# Varying an antibody against a Novosphingobium DUF6894 protein

The target was a DUF6894 domain-containing protein from an unclassified Novosphingobium.

Target sequence (residues named without a prefix): MPNYYFHVTDGQKYPDLQGMSLVDLHAAKKEAVQFTGDMLIQAPDDFCSGKEWSVKVVDEEKNLVFEVVVNAQSYATDTPVAH

Starting antibody Fv (heavy chain H: and light chain L:, each numbered sequentially): VH: QVQLVQSGAEVKKPGSSVKVSCKASGGTFSKFVIGWVRQAPGQGLEWVGSVIVRHDTKNYARKFQGRVTITADKSSNIAYMELTSLRFEDTAVYYCARIRREDYDDPDVIVLYDMDVWGQGTTVTVSS VL: QSALTQPPSASGSPGQSVTISCTGTYNGVGRLYGFSWYQQHAGKVPKLMIFEDSKRPSGVPDRFSGSKSGNTASLTVSGLQAEDEADYYCSSAPMYSFKYVFGGGTKLTVL

Computed backbone of the complex, before any changes:
Amino acid sequence: MPNYYFHVTDGQKYPDLQGMSLVDLHAAKKEAVQFTGDMLIQAPDDFCSGKEWSVKVVDEEKNLVFEVVVNAQSYATDTPVAH
Amino acid sequence: QVQLVQSGAEVKKPGSSVKVSCKASGGTFSKFVIGWVRQAPGQGLEWVGSVIVRHDTKNYARKFQGRVTITADKSSNIAYMELTSLRFEDTAVYYCARIRREDYDDPDVIVLYDMDVWGQGTTVTVSS
Amino acid sequence: QSALTQPPSASGSPGQSVTISCTGTYNGVGRLYGFSWYQQHAGKVPKLMIFEDSKRPSGVPDRFSGSKSGNTASLTVSGLQAEDEADYYCSSAPMYSFKYVFGGGTKLTVL
């Protein structure tokens, strides 16, 4: 089964050093979507920063084959913590 | 051989601040990642945060965001962890540790491996 | 709210094998950088025993072994000795967050 690598970026880069053995590209796409969902649930405050977040799926030949991009936009100014 | 030696025990009142030092010897300090881990009495290990010394890149556990500042002084080979607005629950042993990593030229690359060298720990007691 | 769950205790007799589990609470835990295991004797600093799921640092006996299946890591201590009595912590960095997380720890008792 081919390996796929799921690299994350939010302005900083979090390379996937292990990879995952999956049956095909469709399985890799589903994995990227499921991973994105899990991260949104587990780390909502990180998502609220307004930075673009993405997971890039790369194959064994280092080709980018799929990407999930998350963007959240605030149209109001966040209020600093009150005294 | 890399060694981490921490500052001595501290007794603090609630609402005050503490700054713990971690002096590295051996190796090349500018290539280190220094992490901070605490352990309350009878409790498990808890991640506080880290600094990538080469790039001055900070990472703080969400629980400590806004109360912790982690710094490194390359000229003295000392990393610091400062915790403000101390509470009784902050009573713990605070460890520094070197996080093993591959050296990356790109300052935006974040990789957190294991902690292969530990300081002796600094006991911080918060009492009135 | 620990992202890594360990049993609070484990036990075995000298010479037996004991396996301690560490389960991530969601997909992606341990995905990027694997799992590590730390041994801590009472009153002592933690010591790295296993890194990258199954690798041993120099000086760690080969009776300590690690493995991973999905988001569950396992530490196996074979040929138990009295000095193996300690607390054992698993750790990992979750995939998105570079927050370093620890399991709650397992107290291993040698009977």
């Amino acid at each position: 089964m081919p390996n796929y690598y799921f690299h994350v970026t939010d302005g900083q880069k979090y390379p996937d050093l292990q990879g995952m053995s999956l049956v095909d590209l469709h399985a890799a796409k589903k994995e990227a979507v499921q991973f994105t969902g899990d991260m949104l649930i587990q780390a909502p405050d990180d998502f609220c920063s307004g930075k673009e977040w993405s997971v890039k799926v790369v194959d064994e030949e280092k080709n980018l084959v799929f990407e999930v991009v998350v963007n959240a936009q605030s149209y109001a100014t966040d209020t600093p913590v009150a005294h | 051989q890399v060694q981490l030696v921490q500052s001595g025990a501290e007794v603090k009142k609630p609402g005050s601040s503490v700054k713990v030092s971690c002096k590295a010897s051996g190796g090349t300090f500018s290539k280190f990642v220094i992490g901070w881990v605490r352990q309350a009495p009878g409790q498990g290990l808890e991640w506080v945060g880290s600094v990538i010394v080469r790039h001055d890149t900070k990472n703080y556990a969400r629980k400590f965001q806004g109360r912790v500042t982690i710094t490194a002084d390359k000229s003295s080979n000392i990393a610091y962890m400062e915790l403000t607005s101390l509470r009784f629950e902050d009573t713990a042993v605070y460890y520094c540790a070197r996080i093993r990593r591959e050296d990356y030229d790109d300052p935006d690359v974040i990789v957190l491996y294991d902690m292969d060298v530990w300081g002796q720990g600094t006991t911080v007691t918060v009492s009135s | 709210q620990s992202a890594l769950t360990q049993p609070p205790s484990a036990s075995g007799s000298p010479g037996q094998s004991v396996t301690i589990s560490c389960t991530g609470t969601y997909n992606g835990v341990g995905r990027l950088y694997g799992f590590s295991w730390y041994q801590q004797h009472a009153g002592k600093v933690p010591k790295l025993m296993i890194f990258e799921d199954s690798k041993r640092p120099s000086g760690v006996p080969d009776r300590f072994s690690g493995s991973k299946s999905g988001n569950t890591a396992s530490l196996t201590v074979s040929g138990l000795q009295a000095e193996d009595e300690a607390d054992y912590y698993c750790s990992s960095a979750p995939m998105y967050s570079f927050k370093y997380v620890f399991g709650g720890g397992t107290k291993l008792t040698v009977l």

All structures and binding outcomes described here came from computational prediction rather than measurement.

## 1. H:Y113H + L:Y96F

H:Y113, in CDR-H3, rested against target L17, while L:Y96, in CDR-L3, lay among V8, M39, D46 and W53.

The pair was predicted to be neutral, and the starting sequence remained the working design. The histidine only grazed L17. The phenylalanine kept V8 and M39 but traded D46 and W53 for F47, and L:K99 formed a salt bridge with D46. At this largely hydrophobic site, the ring probably mattered more than its hydroxyl.

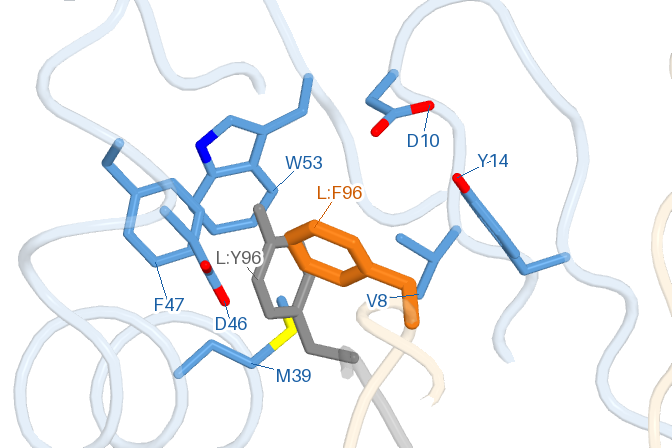
L:Y96F near V8, M39, F47 and W53, with the old side chain gray, the new one orange and target residues blue. The close-ups each come from a single predicted structure, whose polar contacts are dashed; some don't hold up in repeat predictions, and the text doesn't count them.

## 2. L:G30R + L:Y33R

Both changes fell in CDR-L1, where L:G30 brushed Q18 and L:Y33 leaned on L17.

Predicted affinity rose, and this mutant became the working design. The pose shifted, with L:R30 forming a salt bridge to E31 on a target helix and L:R33 finding no steady partner. L:M95 took over from L:L32 against D16, while the L:R31 contact with F6 and the L:D53 hydrogen bond to Q18 disappeared. Added positive charge plausibly suited this acidic surface, though neither arginine was tested alone.

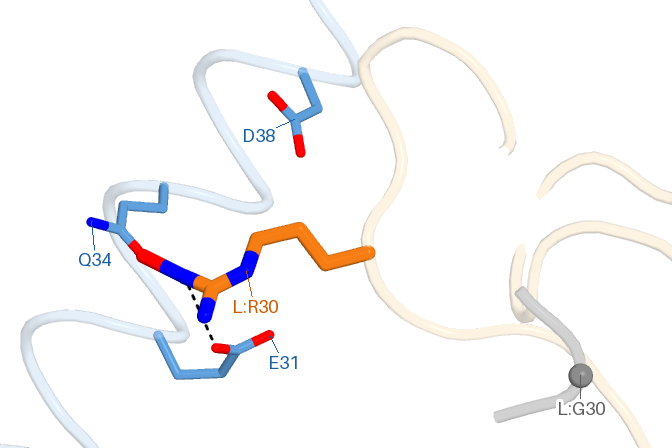
L:G30R near E31, Q34 and D38, with the old binder laid onto the new pose.

## 3. H:Y104F + H:D108L

In CDR-H3, H:Y104 skimmed L17, and H:D108 made a backbone-to-backbone hydrogen bond with K13.

The calculation neither favored nor disfavored this mutant, so the working design stood. H:F104 had no lasting contact, while H:L108 kept the backbone bond and settled against Q12. L:Y96 exchanged F35 for D10, Y14 and W53. Position H:108 probably tolerated a very different side chain because its main contact ran through the backbone.

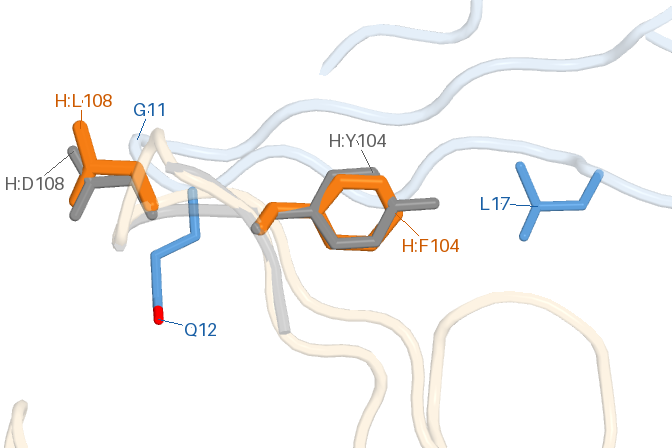
H:D108L and H:Y104F with G11, Q12 and L17.

## 4. H:E102K + L:G28S + L:S97R

Neither H:E102 in CDR-H3 nor L:S97 in CDR-L3 engaged the target steadily. L:G28, in CDR-L1, was at the fringe of D38 and Q42.

Together the changes were predicted to boost binding, and all three were carried forward. H:K102 lay against L17, L:S28 had no steady contact, and L:R97 met Y14 while forming a salt bridge with D46. The pose shifted, taking L:R31 from D16 and M20 to E31, F35 and D38. Better charge pairing was a likely reason, but no single change could be credited.

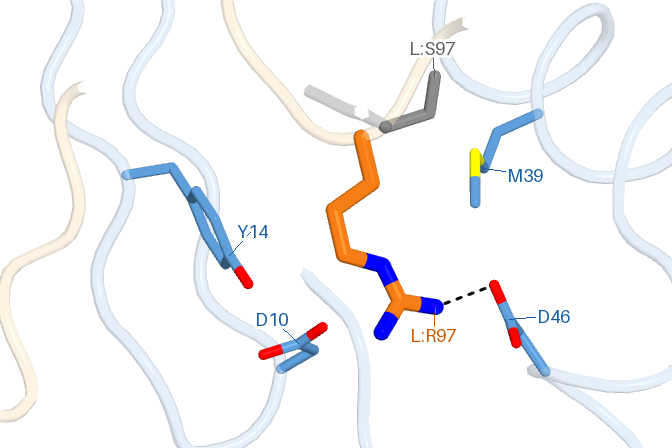
L:S97R among D10, Y14, M39 and D46.

## 5. H:D106E + H:D108Q + L:R31E

H:D106, in CDR-H3, formed a salt bridge with K13, whose backbone was bonded to H:D108. L:R31 paired with E31 and D38 and lay against F35.

This mutant was predicted to be deleterious and was set aside. H:Q108 preserved the backbone bond, but the longer H:E106 scarcely met K13. L:E31 disengaged, and L:R30 lost E31 and Q34, although L:V29 reached E31 and L:R30 found F35. Repulsion from the acidic helix, loss of the K13 salt bridge, or both could have been responsible.

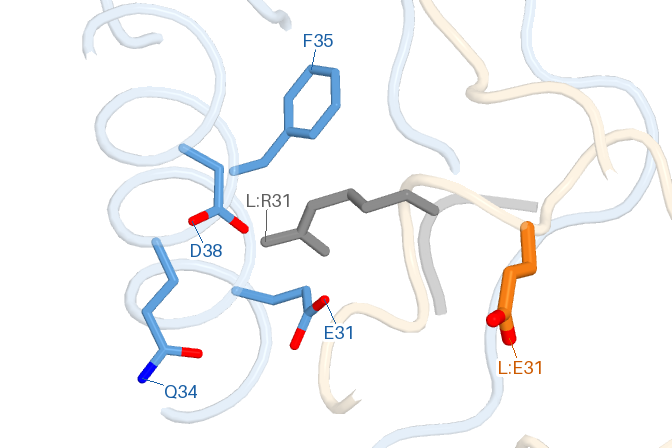
L:R31E facing E31, Q34, F35 and D38.

## 6. H:D106P + L:F98L

This mutant replaced H:D106, the charged partner of K13, and L:F98, a CDR-L3 ring resting on M39 and Q42.

Predicted affinity fell sharply, and the working design was kept. The proline made no steady contact, and the leucine retained only M39. Proline carries no charge and constrains the backbone, while leucine offers less surface than phenylalanine, so either change could have contributed.

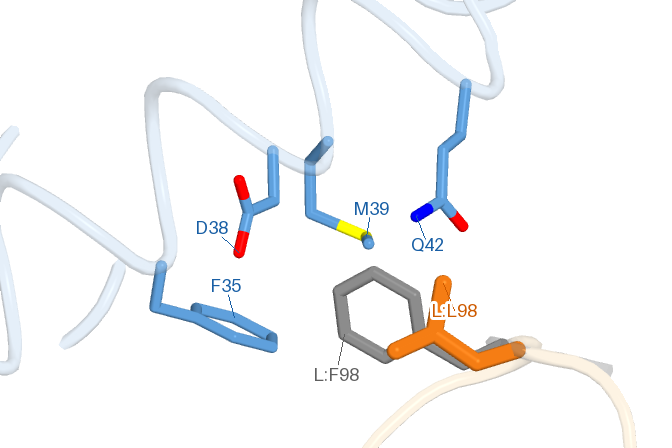
L:F98L beside F35, D38, M39 and Q42.

## 7. H:I110R + L:R31Y

H:I110, in CDR-H3, nestled against Q12 and Y14 and shared a backbone hydrogen bond with K13. L:R31 contacted E31, F35 and D38.

The calculation strongly disfavored the pair, which was dropped. H:R110 kept the isoleucine's contacts and added a hydrogen bond to Q12, but H:H55 and H:T57 in CDR-H2 lost hold of that residue. L:Y31 lay against F35 and D38, hydrogen-bonding to the latter. The bulky H:R110 may have displaced CDR-H2, though this mutant could not separate that from the loss of L:R31.

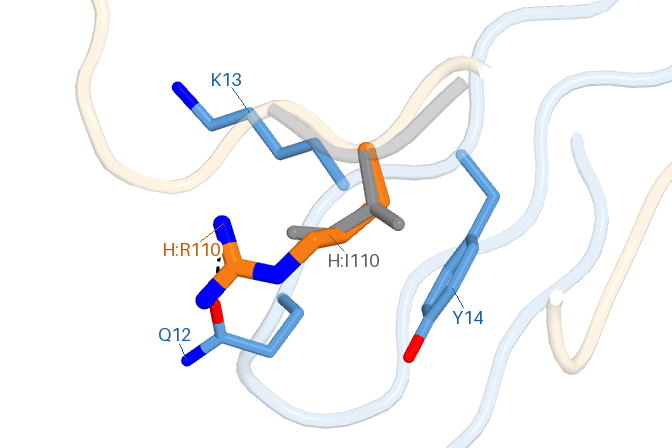
H:I110R with Q12, K13 and Y14.

## 8. L:Y96F + L:R97G + L:F98R

These changes were consecutive in CDR-L3. L:Y96 contacted V8, D10, Y14 and M39, with hydrogen bonds to D10 and W53. L:R97 engaged Y14 and D46, and L:F98 covered M39 and Q42.

The combination was predicted to diminish binding and was not kept. In a shifted pose, L:F96 stayed among hydrophobic residues, L:G97 hardly reached Y14, and L:R98 hydrogen-bonded to Q12. CDR-H2 lost Q12 and L:R30 lost Q34, while framework residue H:R62 paired with D45. Since L:Y96F had been tolerated in an earlier background, the other two changes were the likelier causes.

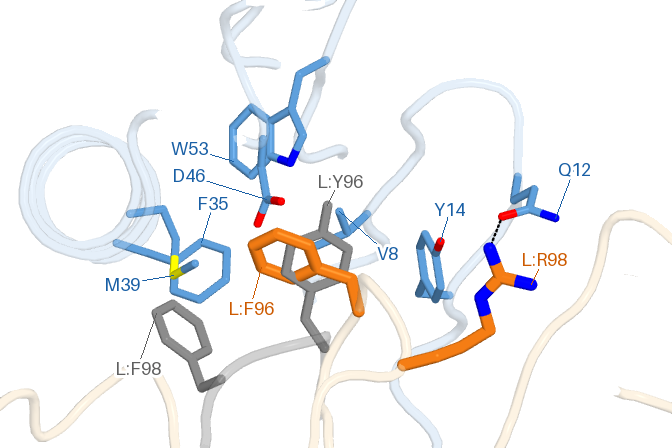
L:Y96F and L:F98R with V8, Q12, Y14, F35, M39 and W53.

## 9. L:G34L + L:Y96D + L:R97S

L:G34, in CDR-L1, lightly touched Q18. L:Y96 occupied the site around V8 and M39, and L:R97 held Y14 and D46.

This mutant was predicted to destabilize the complex severely and was discarded. The model could not place it with confidence, so no new contacts could be assigned. Putting a carboxylate in a hydrophobic site near D10 while removing a neighboring positive charge was plausibly costly, and the leucine may have added crowding.

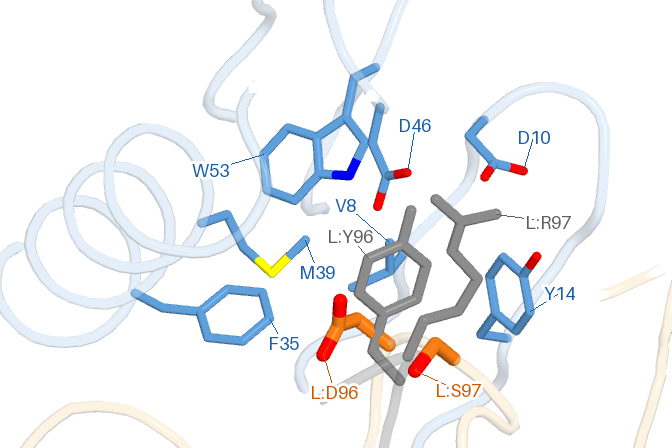
L:Y96D and L:R97S with V8, D10, Y14, M39 and D46.

## 10. H:I52H + L:G34A

Both original residues were peripheral: H:I52, in CDR-H2, grazed Q12 and Y14, and L:G34 grazed Q18.

Predicted affinity fell, leaving the working design in place. Neither replacement had a steady target contact, so the contacts explained little. An effect on the shape of either loop was possible.

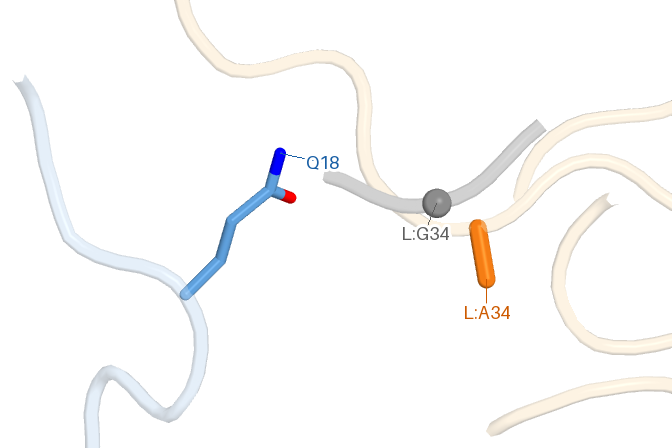
L:G34A near Q18.

## 11. L:R31Y

Here L:R31, which formed salt bridges with E31 and D38 and rested on F35, was changed alone.

The change was predicted to be neutral and was not adopted. The tyrosine hydrogen-bonded to E31 and stayed against F35, while L:R30 picked up the salt bridge with D38, apparently compensating. Because L:R31Y was tolerated alone, H:I110R was probably behind the large drop in mutant 7.

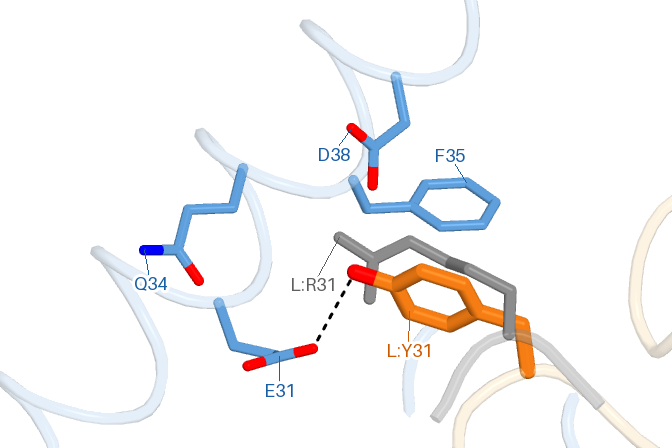
L:R31Y beside E31, Q34, F35 and D38.

## 12. H:Y104M + H:I110D

H:Y104 sat at the edge of P15 and L17. H:I110 lay against Q12 and Y14, its backbone bonded to K13.

The pair was predicted to be strongly deleterious and was dropped. H:M104 still brushed L17, but H:D110 kept only a faint contact with K13. L:R30 also lost Q34, and L:R31 lost D38. As with arginine, a charged residue seemed a poor substitute for isoleucine beside Y14, although H:Y104M could have contributed.

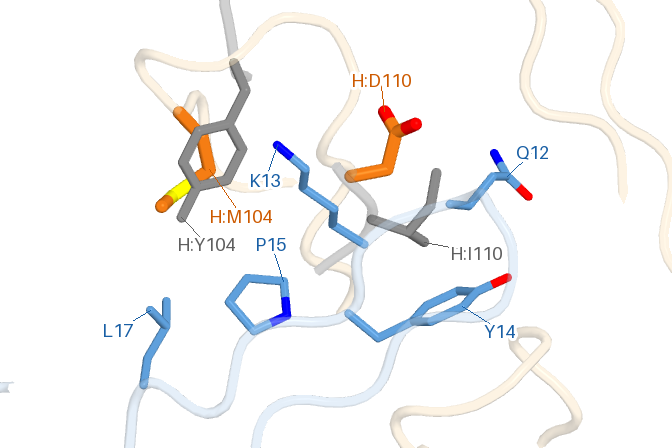
H:I110D and H:Y104M with Q12, K13, Y14, P15 and L17.

## 13. H:I52Q + H:T57L + H:V109E

In CDR-H2, H:I52 skirted Q12 and Y14, and H:T57 hydrogen-bonded to Q12. H:V109, in CDR-H3, pressed against K13 and P15.

These changes were predicted to diminish binding greatly, and none was kept. H:Q52 lost steady contact, and H:L57, lacking a hydroxyl, merely brushed Q12 and Y14. H:E109 stayed against K13 and P15 but formed no salt bridge. The lost hydrogen bond and an unpaired charge beside proline were both plausible costs.

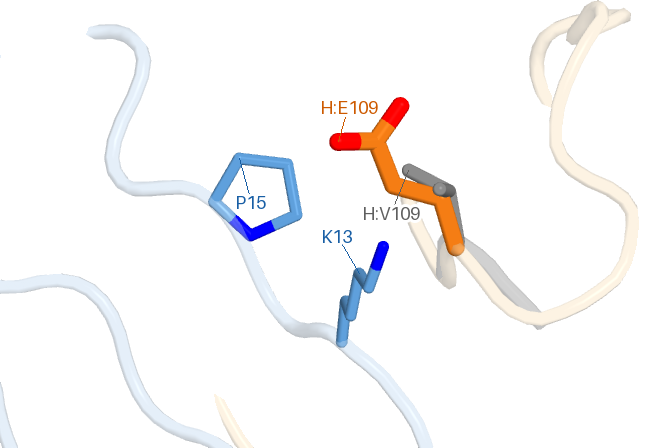
H:V109E next to K13 and P15.

## 14. H:H55Y + L:D53T + L:R97I

H:H55 rested on Q12, L:D53 in CDR-L2 had no steady partner, and L:R97 engaged Y14 and D46.

The mutant was heavily disfavored by the calculation, so the working design stayed. H:Y55 only skimmed Q12, and L:T53 remained unengaged. L:I97 contacted M39 instead of Y14 and D46, while L:Y96 lost its contact with D10 and its hydrogen bond to W53. Hydrophobic contact probably could not replace arginine's charge pairing, though the change was not isolated.

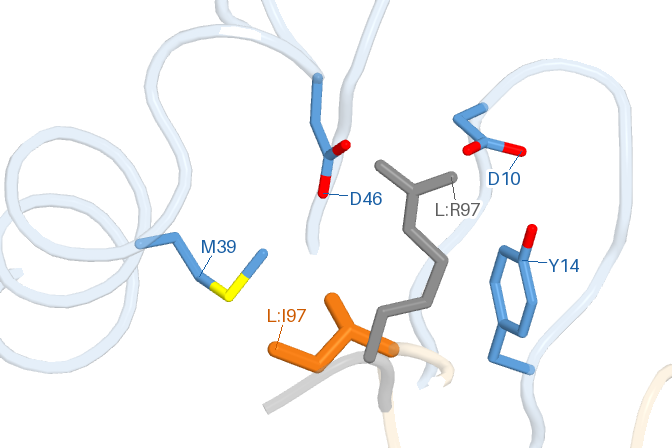
L:R97I among D10, Y14, M39 and D46.

## 15. H:D106F + H:D108E + L:G34D

H:D106 and H:D108 held K13 by a salt bridge and a backbone hydrogen bond, respectively. L:G34 lay just within reach of Q18.

Predicted affinity fell steeply, and the mutant was set aside. H:F106 had no steady partner, H:E108 kept the backbone bond, and L:D34 remained marginal at Q18. The missing salt bridge was a likely cause, as was an added acid facing an already acidic target.

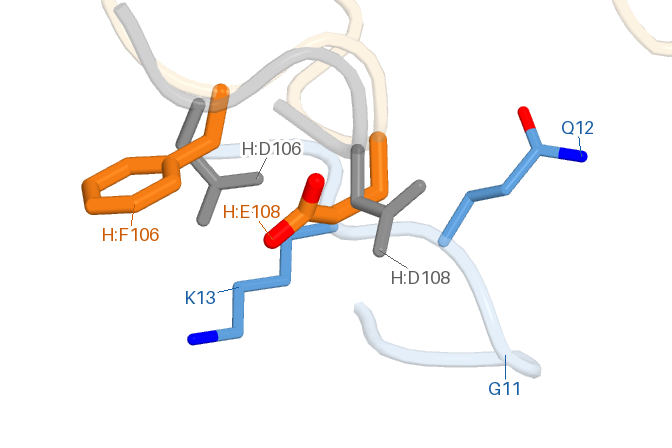
H:D108E and H:D106F with G11, Q12 and K13.

## 16. H:I52L

This single change replaced H:I52, in light contact with Q12 and Y14, with its isomer.

It was predicted to be beneficial, and the mutant became the working design. Leucine touched the same residues just as lightly, and the only new contact was between L:Y26 and M20, so the contacts did not explain the gain. Histidine and glutamine here had appeared in disfavored mutants, consistent with a preference for a nonpolar side chain of suitable shape.

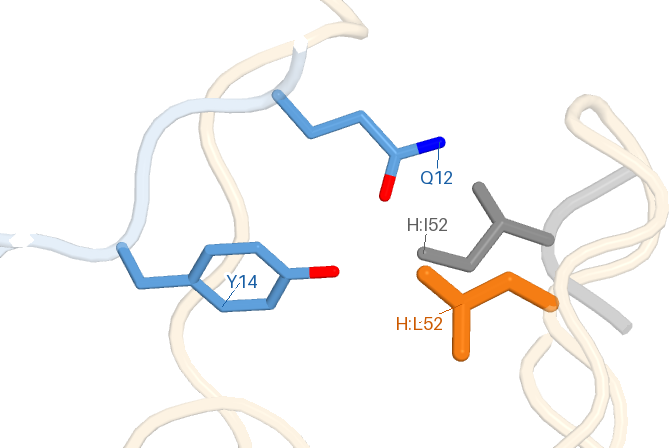
H:I52L near Q12 and Y14.

## 17. H:Y104T + L:R33Y + L:F98R

H:Y104 bordered P15 and L17. L:R33 by now formed a salt bridge with D16 and lay against Q18, while L:F98 spanned F35, D38, M39 and Q42.

The mutant was predicted to destabilize the complex and was not kept. H:T104 lost contact, L:Y33 moved to L17 and the backbone of P15, and L:R98 left the helix to hydrogen-bond with Y14. CDR-L1 also lost bonds to Q18, Q34 and D38. Giving up the D16 salt bridge and the aromatic cover of the helix probably outweighed the new contacts.

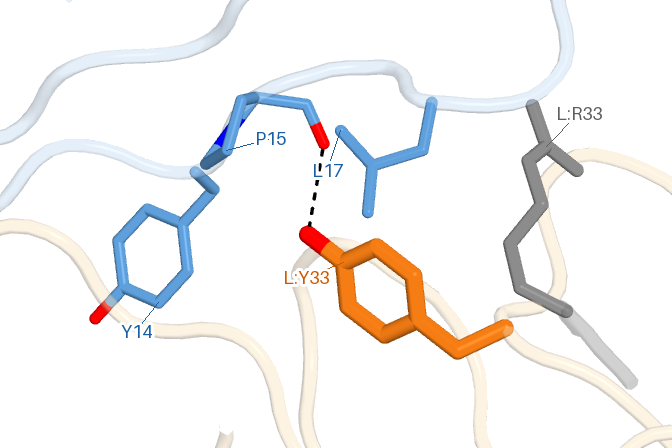
L:R33Y with Y14, P15 and L17, with the old binder laid onto the new pose.

## The final design

Mutant 16 was the best overall, with a confidently modelled interface and much stronger predicted binding than the start. It carried H:I52L + H:E102K + L:G28S + L:G30R + L:Y33R + L:S97R.

Final sequence: VH: QVQLVQSGAEVKKPGSSVKVSCKASGGTFSKFVIGWVRQAPGQGLEWVGSVLVRHDTKNYARKFQGRVTITADKSSNIAYMELTSLRFEDTAVYYCARIRRKDYDDPDVIVLYDMDVWGQGTTVTVSS VL: QSALTQPPSASGSPGQSVTISCTGTYNSVRRLRGFSWYQQHAGKVPKLMIFEDSKRPSGVPDRFSGSKSGNTASLTVSGLQAEDEADYYCSSAPMYRFKYVFGGGTKLTVL

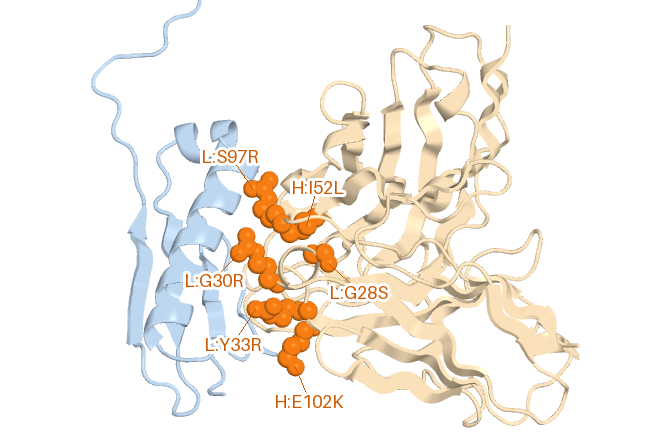
The final complex, with the target pale blue, the binder pale orange and side chains that differ from the start as orange spheres.

## What this target wants from a binder

The predictions favored positive charge on the light chain opposite the target's acidic residues: L:R30 at E31, L:R31 at E31 and D38, L:R33 at D16, and L:R97 at D10 and D46. Tyrosine could stand in at L:31. They also favored aromatic rings at L:96, among V8, Y14, F35 and M39, and at L:98, across the helix from F35 to Q42.

Along the target loop from Q12 to L17, they favored aspartate at H:106 for K13 and compact hydrophobic side chains at H:109 to H:111. H:108 and H:110 supplied backbone bonds to K13, with side-chain freedom at H:108. H:H55 and H:T57 held Q12, and leucine was preferred to isoleucine at H:52.

The calculation disfavored mutants that put charge at H:109 or H:110, placed acids at L:31 or L:96, or replaced H:D106, L:G34, L:R97 or L:F98. These changes always came with others, so each warning remains an inference.